A tyrosine on a strand of glutaredoxin, a small redox protein, marks the site considered here on the Straboviridae form of this target. A phenylalanine and an aspartate precede it on the strand, and aliphatic side chains lie nearby. The binder is a nanobody.

Target sequence: MITIYGIPEEVGRCYSCKEAVRLCNEYGIEYKFIPVLYNTEDGFDYHRDTIISLAKLLNKQNLSIMYPQIFIDDKPVGGLSGLKSYIGDIYE

Starting binder sequence: EVQLVESGGGLVQPGRSLTLSCAASGFAIEDYIMGWYRQAPGKQRELVAAIVFNIILYADSVKGRFTISRDNAKNSIYLQMNSLRPEDTALYYCAAKESGRKEHYWGQGTQVTVSS

A model of the two together, with the target as the first chain:
Amino acid sequence: MITIYGIPEEVGRCYSCKEAVRLCNEYGIEYKFIPVLYNTEDGFDYHRDTIISLAKLLNKQNLSIMYPQIFIDDKPVGGLSGLKSYIGDIYE
Amino acid sequence: EVQLVESGGGLVQPGRSLTLSCAASGFAIEDYIMGWYRQAPGKQRELVAAIVFNIILYADSVKGRFTISRDNAKNSIYLQMNSLRPEDTALYYCAAKESGRKEHYWGQGTQVTVSS
């Protein structure tokens, strides 16, 4: 079970977020995408509770987080490179 | 008291550059959604660029030409505007929004005029 915290395509460009989803779909891996931003009438906003919870999971003292952040069975593997490493280990 | 003070506007020729600055006081900008908006005469105010944490968004019309940046130590944001076009002519506003609220704090605006 892979959980991806990221920027949804309708709000902004995040190549690594898009590629992480694409890789999960390519390998038939069950995943959950948790958006950290959403559109508003006048721009965008962030999901504050989501980002605070993510910061706690990453043991960070601030909310300056690089996206995506990916968890595999509730363990953080970092971003896209972490996911690629996991996939390489499983499907080699 | 919350204040946003823009500076750096002016009259420039097409193809030239300007840098806008916005100094904030009365709050720390770090976890506010900070942005630059612009309003041309007879048009609605539109978002130009926004920054929160490490996340930056641009309007399509300015992508590749404008760069927003933030300096938390100076409690300021900046807009570097390159390759300016006549359609960039507008009153540029600095804006701040606390997450989850609808209301923005606005500066008074700084005029940018791009004309031959």

All structures and effects described here are computed predictions, plausible but untested by experiment. Numbering is sequential along each chain and follows no antibody scheme.

At the start, the binder's CDR1 and CDR2 cover target Phe44 and Tyr46, while CDR3 makes polar contacts with target Asp45. Each design changes the template, meaning the best binder so far, and is compared with it.

## Design 1: Leu57Ile

The binder is modified through Leu57Ile, and its predicted affinity holds steady. This CDR2 position rests against target Phe44 with either isomer, which suggests that the contact tolerates a shift in side-chain branching. The template keeps Leu57.

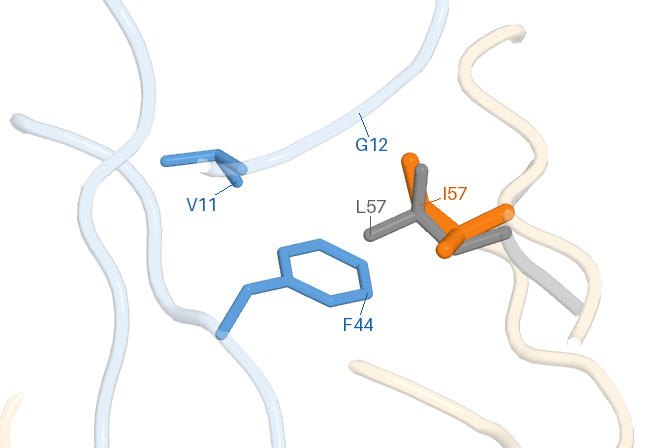
Leu57Ile near target Val11, Gly12 and Phe44, with the old side chain in gray, the new one in orange and target residues in blue. Each close-up shows one of several predicted models, with close polar atoms joined by dashes; some don't hold up in repeat predictions, and the text doesn't count them.

## Design 2: Ser99Glu

The Ser99Glu variant is predicted to bind less strongly. In CDR3, Ser99 hydrogen-bonds to target Asp45 and to the backbone of target Tyr46, whereas the variant cannot be placed reliably. Repulsion between the new carboxylate and that aspartate is a plausible cause, and the change is dropped.

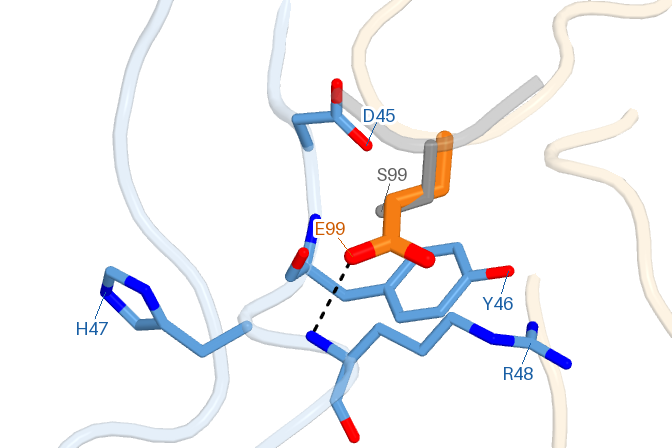
Ser99Glu with target Asp45, Tyr46, His47 and Arg48.

## Design 3: Phe53Leu

Phe53Leu is of interest because it leaves predicted binding about the same. In CDR2, Phe53 lies against target Tyr46 and Leu63. Leucine keeps both contacts and also reaches target Ile51, so a sizeable hydrophobic group seems sufficient here, even without a ring. The template retains Phe53.

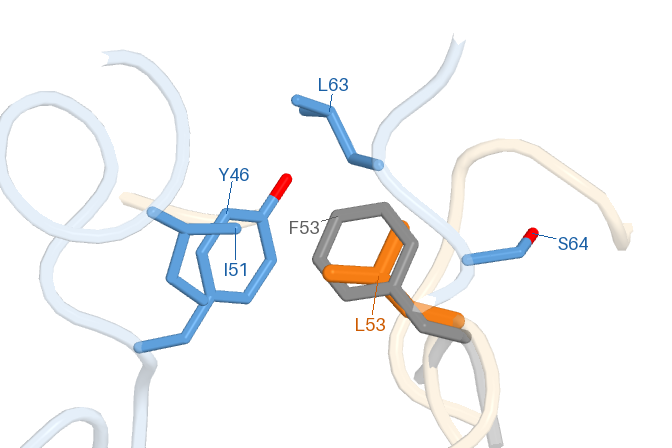
Phe53Leu with target Tyr46, Ile51, Leu63 and Ser64.

## Design 4: Ser99His

Given Ser99His, modelled binding rises sharply. Like serine, histidine hydrogen-bonds to target Asp45 and the Tyr46 backbone and touches that tyrosine, but it also extends to target Arg48. Elsewhere, binder Leu57 gains contact with target Leu37. The imidazole probably helps by covering more surface while preserving the polar interactions. This design becomes the template.

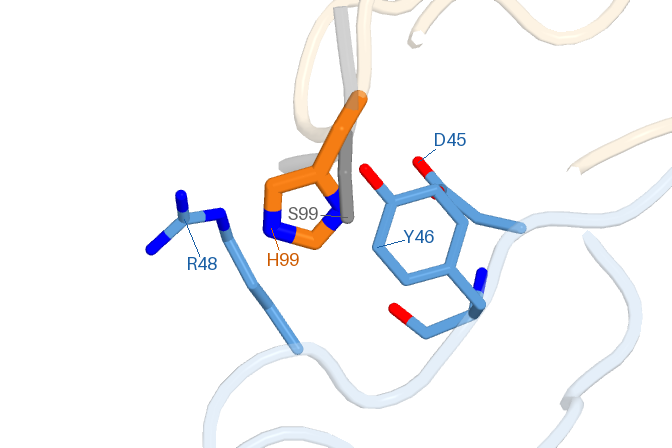
Ser99His with target Asp45, Tyr46 and Arg48.

## Design 5: Lys97Arg

With Lys97Arg applied, binding is predicted to be reduced. Lys97 in CDR3 forms a salt bridge with target Asp45. Arginine keeps it and adds a hydrogen bond to the backbone of target Phe44, so the contacts do not explain the decline. Lysine stays.

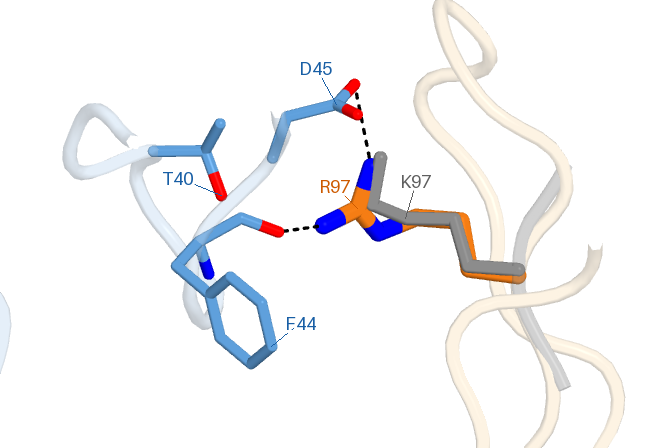
Lys97Arg with target Thr40, Phe44 and Asp45.

## Design 6: Val52Ile + Phe53Leu + Glu103Asp

The binder is altered through Val52Ile + Phe53Leu + Glu103Asp, and its computed affinity falls. In CDR2, Ile52 meets target Phe44 and Tyr46 as valine does, while Leu53 keeps target Tyr46 but loses target Leu63. Position 103 in CDR3 has no persistent contact in either form. Since Phe53Leu alone is neutral on an earlier template, the cost may come from the other changes or from the combination. None is kept.

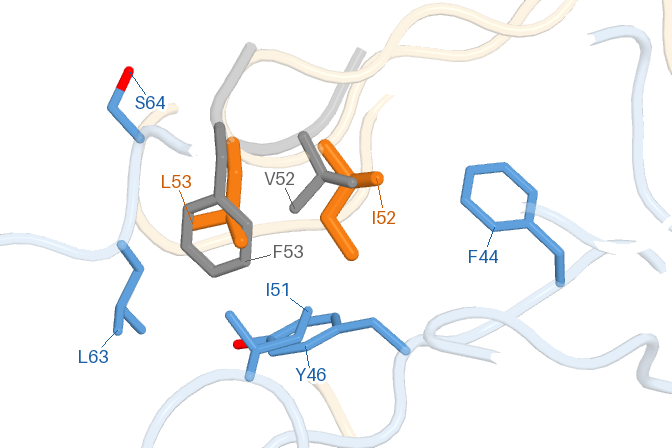
Val52Ile + Phe53Leu with target Phe44, Tyr46, Ile51 and Leu63.

## Design 7: Ala50Phe

The Ala50Phe variant is expected to bind less strongly. Both residues touch target Phe44 from CDR2, but with phenylalanine, binder Ile33 and Val52 lose contact with that ring, and a salt bridge between binder Asp60 and target Arg13 disappears. The added bulk may hold neighbouring residues away from the target. Ala50 is retained.

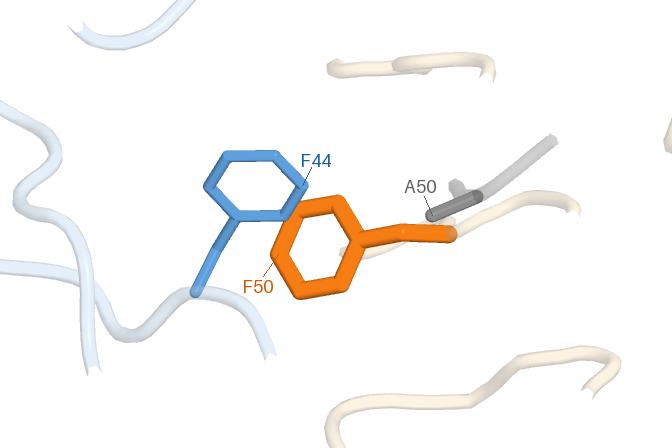
Ala50Phe with target Phe44.

## Design 8: Phe53Tyr + Asn54Gln + Leu57Val

Phe53Tyr + Asn54Gln + Leu57Val is notable because it greatly impairs predicted binding. In CDR2, Tyr53 keeps the packing of phenylalanine and adds a hydrogen bond to target Tyr46. Where binder Asn54 only touches target Ser64, glutamine also hydrogen-bonds to it and reaches target Ile65 and Met66. The shorter binder Val57 keeps target Phe44 but loses target Leu37.

The new hydrogen bonds may not repay the cost of burying polar groups, although no single change can be blamed. The template is unchanged.

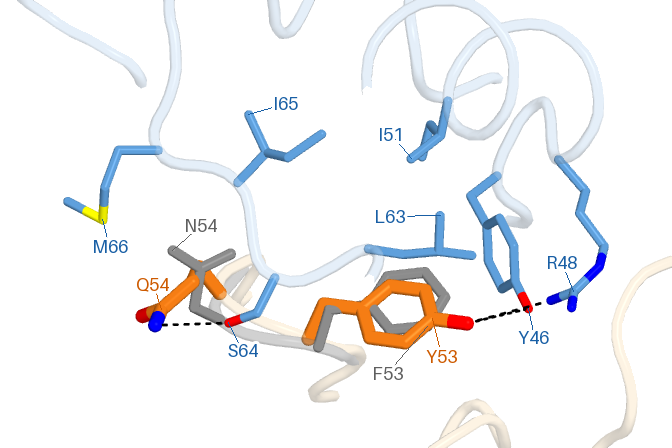
Phe53Tyr + Asn54Gln with target Tyr46, Leu63, Ser64, Ile65 and Met66.

## Design 9: Asn54Ala

Given Asn54Ala, predicted binding rises. Alanine still touches target Ser64, and binder Phe53 now reaches target Ile51. Meanwhile, framework Tyr37 loses its hydrogen bond to the backbone of target Asp42, and binder Val52 parts from target Phe44. A smaller residue may let CDR2 settle more favorably against the target loop, outweighing those losses. Ala54 joins His99 in the template.

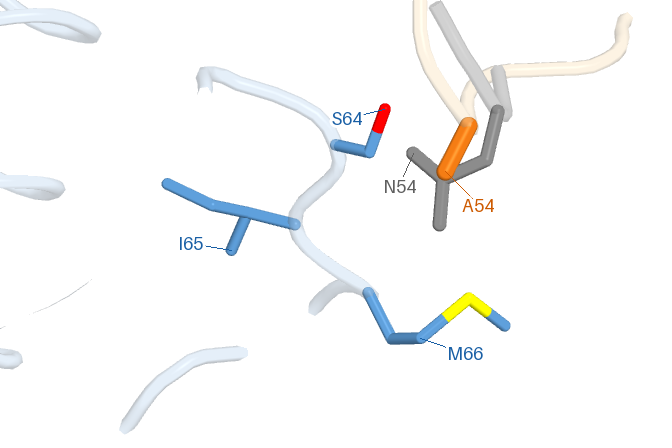
Asn54Ala with target Ser64, Ile65 and Met66.

## Design 10: Ile55Ser

With Ile55Ser applied, modelled binding is much reduced. Ile55 in CDR2 sits against target Leu37 and Tyr67, and the serine variant has no dependable binding orientation. A small hydroxyl side chain is probably a poor replacement on this hydrophobic patch. The template keeps Ile55.

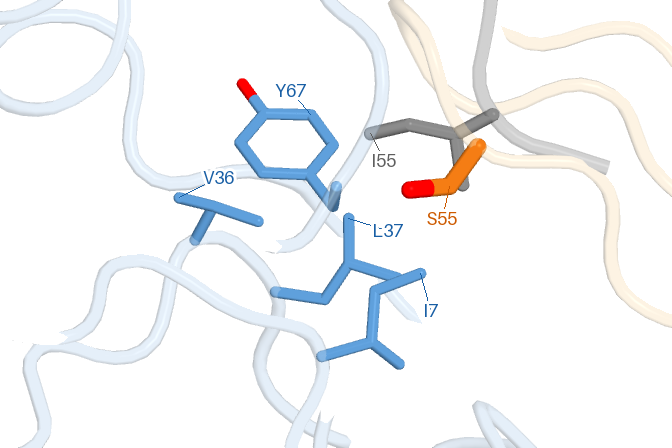
Ile55Ser, laid onto the template's pose, with target Ile7, Val36, Leu37 and Tyr67.

## Design 11: Asp31Met + Ile33Trp + His99Gln

The binder is modified through Asp31Met + Ile33Trp + His99Gln, and its predicted affinity rises. In CDR1, Met31 preserves the backbone hydrogen bond to target Tyr46 and adds contact with target Leu63. Binder Trp33 covers target Phe44, Asp45 and Tyr46 as isoleucine does, but also reaches target Leu37 and hydrogen-bonds to the aspartate. Binder Gln99 keeps the interactions with target Tyr46 while giving up those with target Asp45 and Arg48. Framework Leu47 gains contact with target Phe44, and binder His104 leaves target Asp42.

Broader hydrophobic coverage by CDR1 may outweigh the losses in CDR3, but the individual contributions are not separated. All three changes enter the template.

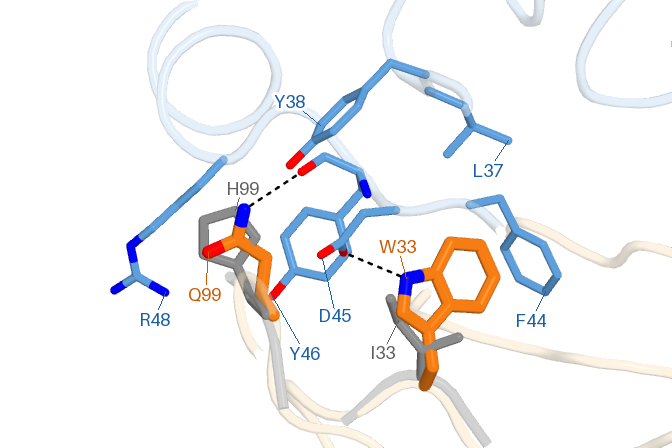
Ile33Trp + His99Gln with target Leu37, Phe44, Asp45, Tyr46 and Arg48.

## Design 12: Met31Asp + Ala54Ser + Gln99His

The Met31Asp + Ala54Ser + Gln99His variant is predicted to bind less strongly. Binder Asp31 keeps its backbone hydrogen bond but trades contact with target Leu63 for a salt bridge to target Arg48. Binder Ser54 touches target Ser64 as alanine does, and binder His99 regains target Asp45 and Arg48. Binder Phe53, however, loses target Ile51. The lost hydrophobic packing may matter more than the polar gains, though the changes cannot be judged individually. None is carried forward.

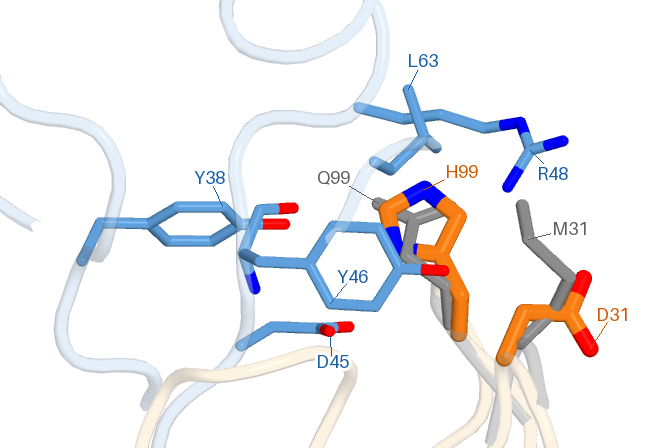
Met31Asp + Gln99His with target Asp45, Tyr46, Arg48 and Leu63.

## Design 13: Ala54Tyr

Ala54Tyr merits attention because it severely impairs modelled binding. Binder Ala54 lies against target Ser64, and with tyrosine no reliable complex emerges. The target loop probably leaves too little room for a ring, in keeping with the benefit of shortening asparagine to alanine. Ala54 stays.

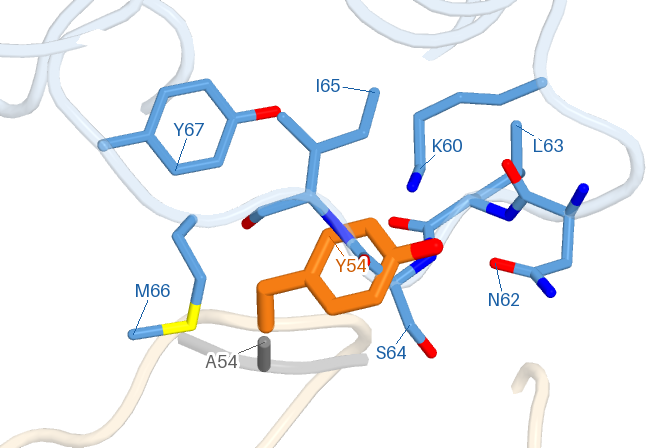
Ala54Tyr, laid onto the template's pose, with target Asn62, Leu63, Ser64, Ile65 and Met66.

## Design 14: Phe53Ile + Ile55Met + Lys97Gly

Given Phe53Ile + Ile55Met + Lys97Gly, computed binding drops steeply. In the template, Phe53 contacts target Tyr46, Ile51 and Leu63, binder Ile55 contacts target Leu37 and Tyr67, and binder Lys97 pairs with target Asp45. The variant's placement is too uncertain to assign contacts. Glycine cannot form the salt bridge, and the other changes reshape the hydrophobic face of CDR2, so any of them could contribute. The template stands.

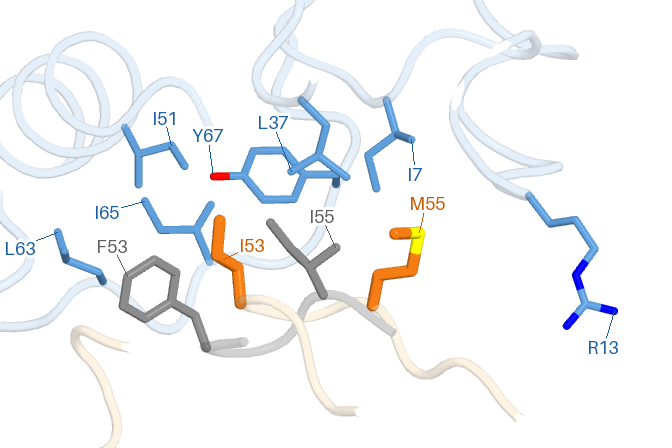
Phe53Ile + Ile55Met with target Leu37, Ile51, Leu63 and Tyr67.

## Design 15: Ile55Val

With Ile55Val applied, binding is expected to be greatly reduced. Valine is only one carbon smaller, yet the variant has no well-defined position on the target. Taken with Ile55Ser, this suggests that the side chain needs enough length, as well as hydrophobicity, to reach target Leu37 and Tyr67. Isoleucine is kept.

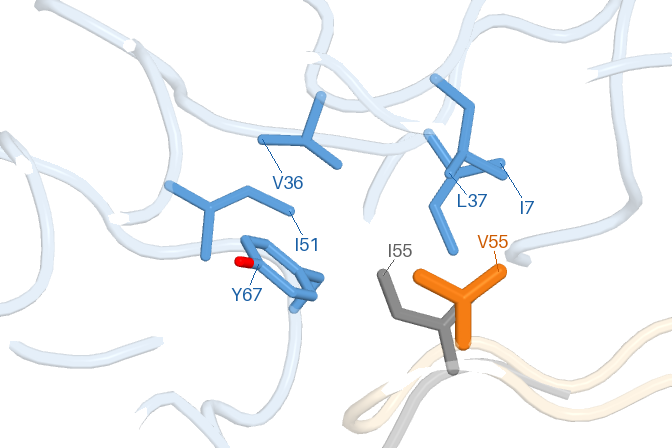
Ile55Val, laid onto the template's pose, with target Ile7, Val36, Leu37, Ile51 and Tyr67.

## Design 16: Phe53Thr

The binder is altered through Phe53Thr, and its predicted affinity falls markedly. Binder Phe53 spans target Tyr46, Ile51 and Leu63, whereas the threonine variant yields no trustworthy arrangement. Unlike the tolerated leucine, threonine is probably too short and polar for this surface. The change is not adopted.

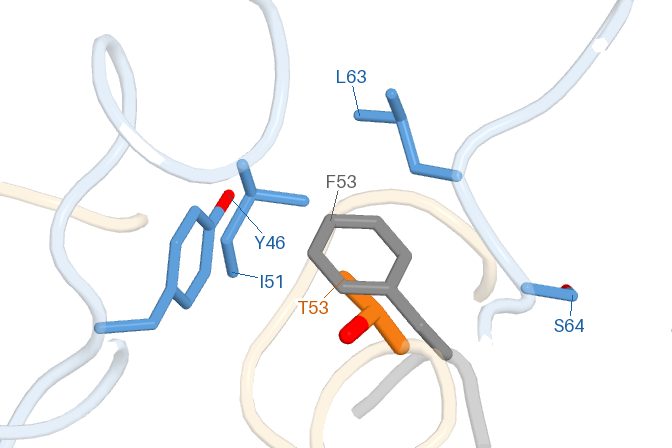
Phe53Thr, laid onto the template's pose, with target Tyr46, Ile51, Leu63 and Ser64.

## Design 17: Ala54Tyr + Ile55Leu + Leu57Phe

The Ala54Tyr + Ile55Leu + Leu57Phe variant is expected to bind far less strongly. The original CDR2 residues together cover target Ser64, Tyr67, Leu37 and Phe44, and the contacts of their replacements cannot be established. Ala54Tyr is very damaging alone and could account for the result, leaving the effects of the other two changes unknown. The template is retained.

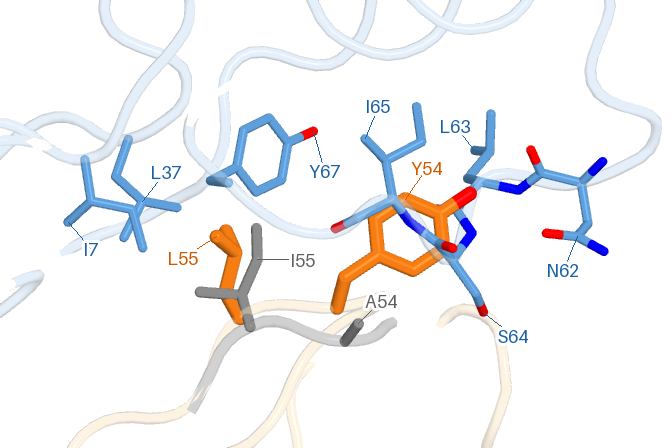
Ala54Tyr + Ile55Leu, laid onto the template's pose, with target Leu37, Leu63, Ser64 and Tyr67.

## The resulting binder and the preferences of the site

Design 11 ranks best overall and, with a confidently modelled interface, is predicted to bind far better than the start. It differs from the start by Asp31Met + Ile33Trp + Asn54Ala + Ser99Gln.

Final binder sequence: EVQLVESGGGLVQPGRSLTLSCAASGFAIEMYWMGWYRQAPGKQRELVAAIVFAIILYADSVKGRFTISRDNAKNSIYLQMNSLRPEDTALYYCAAKEQGRKEHYWGQGTQVTVSS

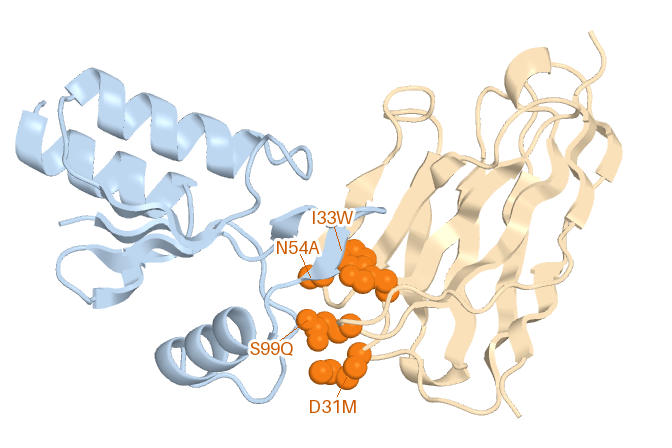
The whole final complex, with the target in pale blue, the binder in pale orange and side chains that differ from the start as orange spheres.

The predictions favor a closely fitted hydrophobic surface around target Phe44 and Tyr46. In CDR2, this means isoleucine at position 55 against target Leu37 and Tyr67, a sizeable hydrophobe such as phenylalanine or leucine at binder position 53, and leucine or isoleucine at 57. Alanine suits binder positions 50 and 54, where space appears limited.

On the polar side, the predictions favor binder Lys97 opposite target Asp45, and a hydrogen-bonding residue at binder position 99 for the backbone of target Tyr46. Histidine has support as a single change there, while glutamine is supported only together with Met31 and Trp33, which broaden the CDR1 contact.

The changes to avoid, by these predictions, are aromatic bulk at binder positions 50 and 54, a small polar residue at 53, a shorter side chain at 55, arginine at 97 and glutamate at 99. Extra hydrogen bonds or salt bridges do not by themselves signal better predicted binding, particularly when hydrophobic packing is lost alongside them.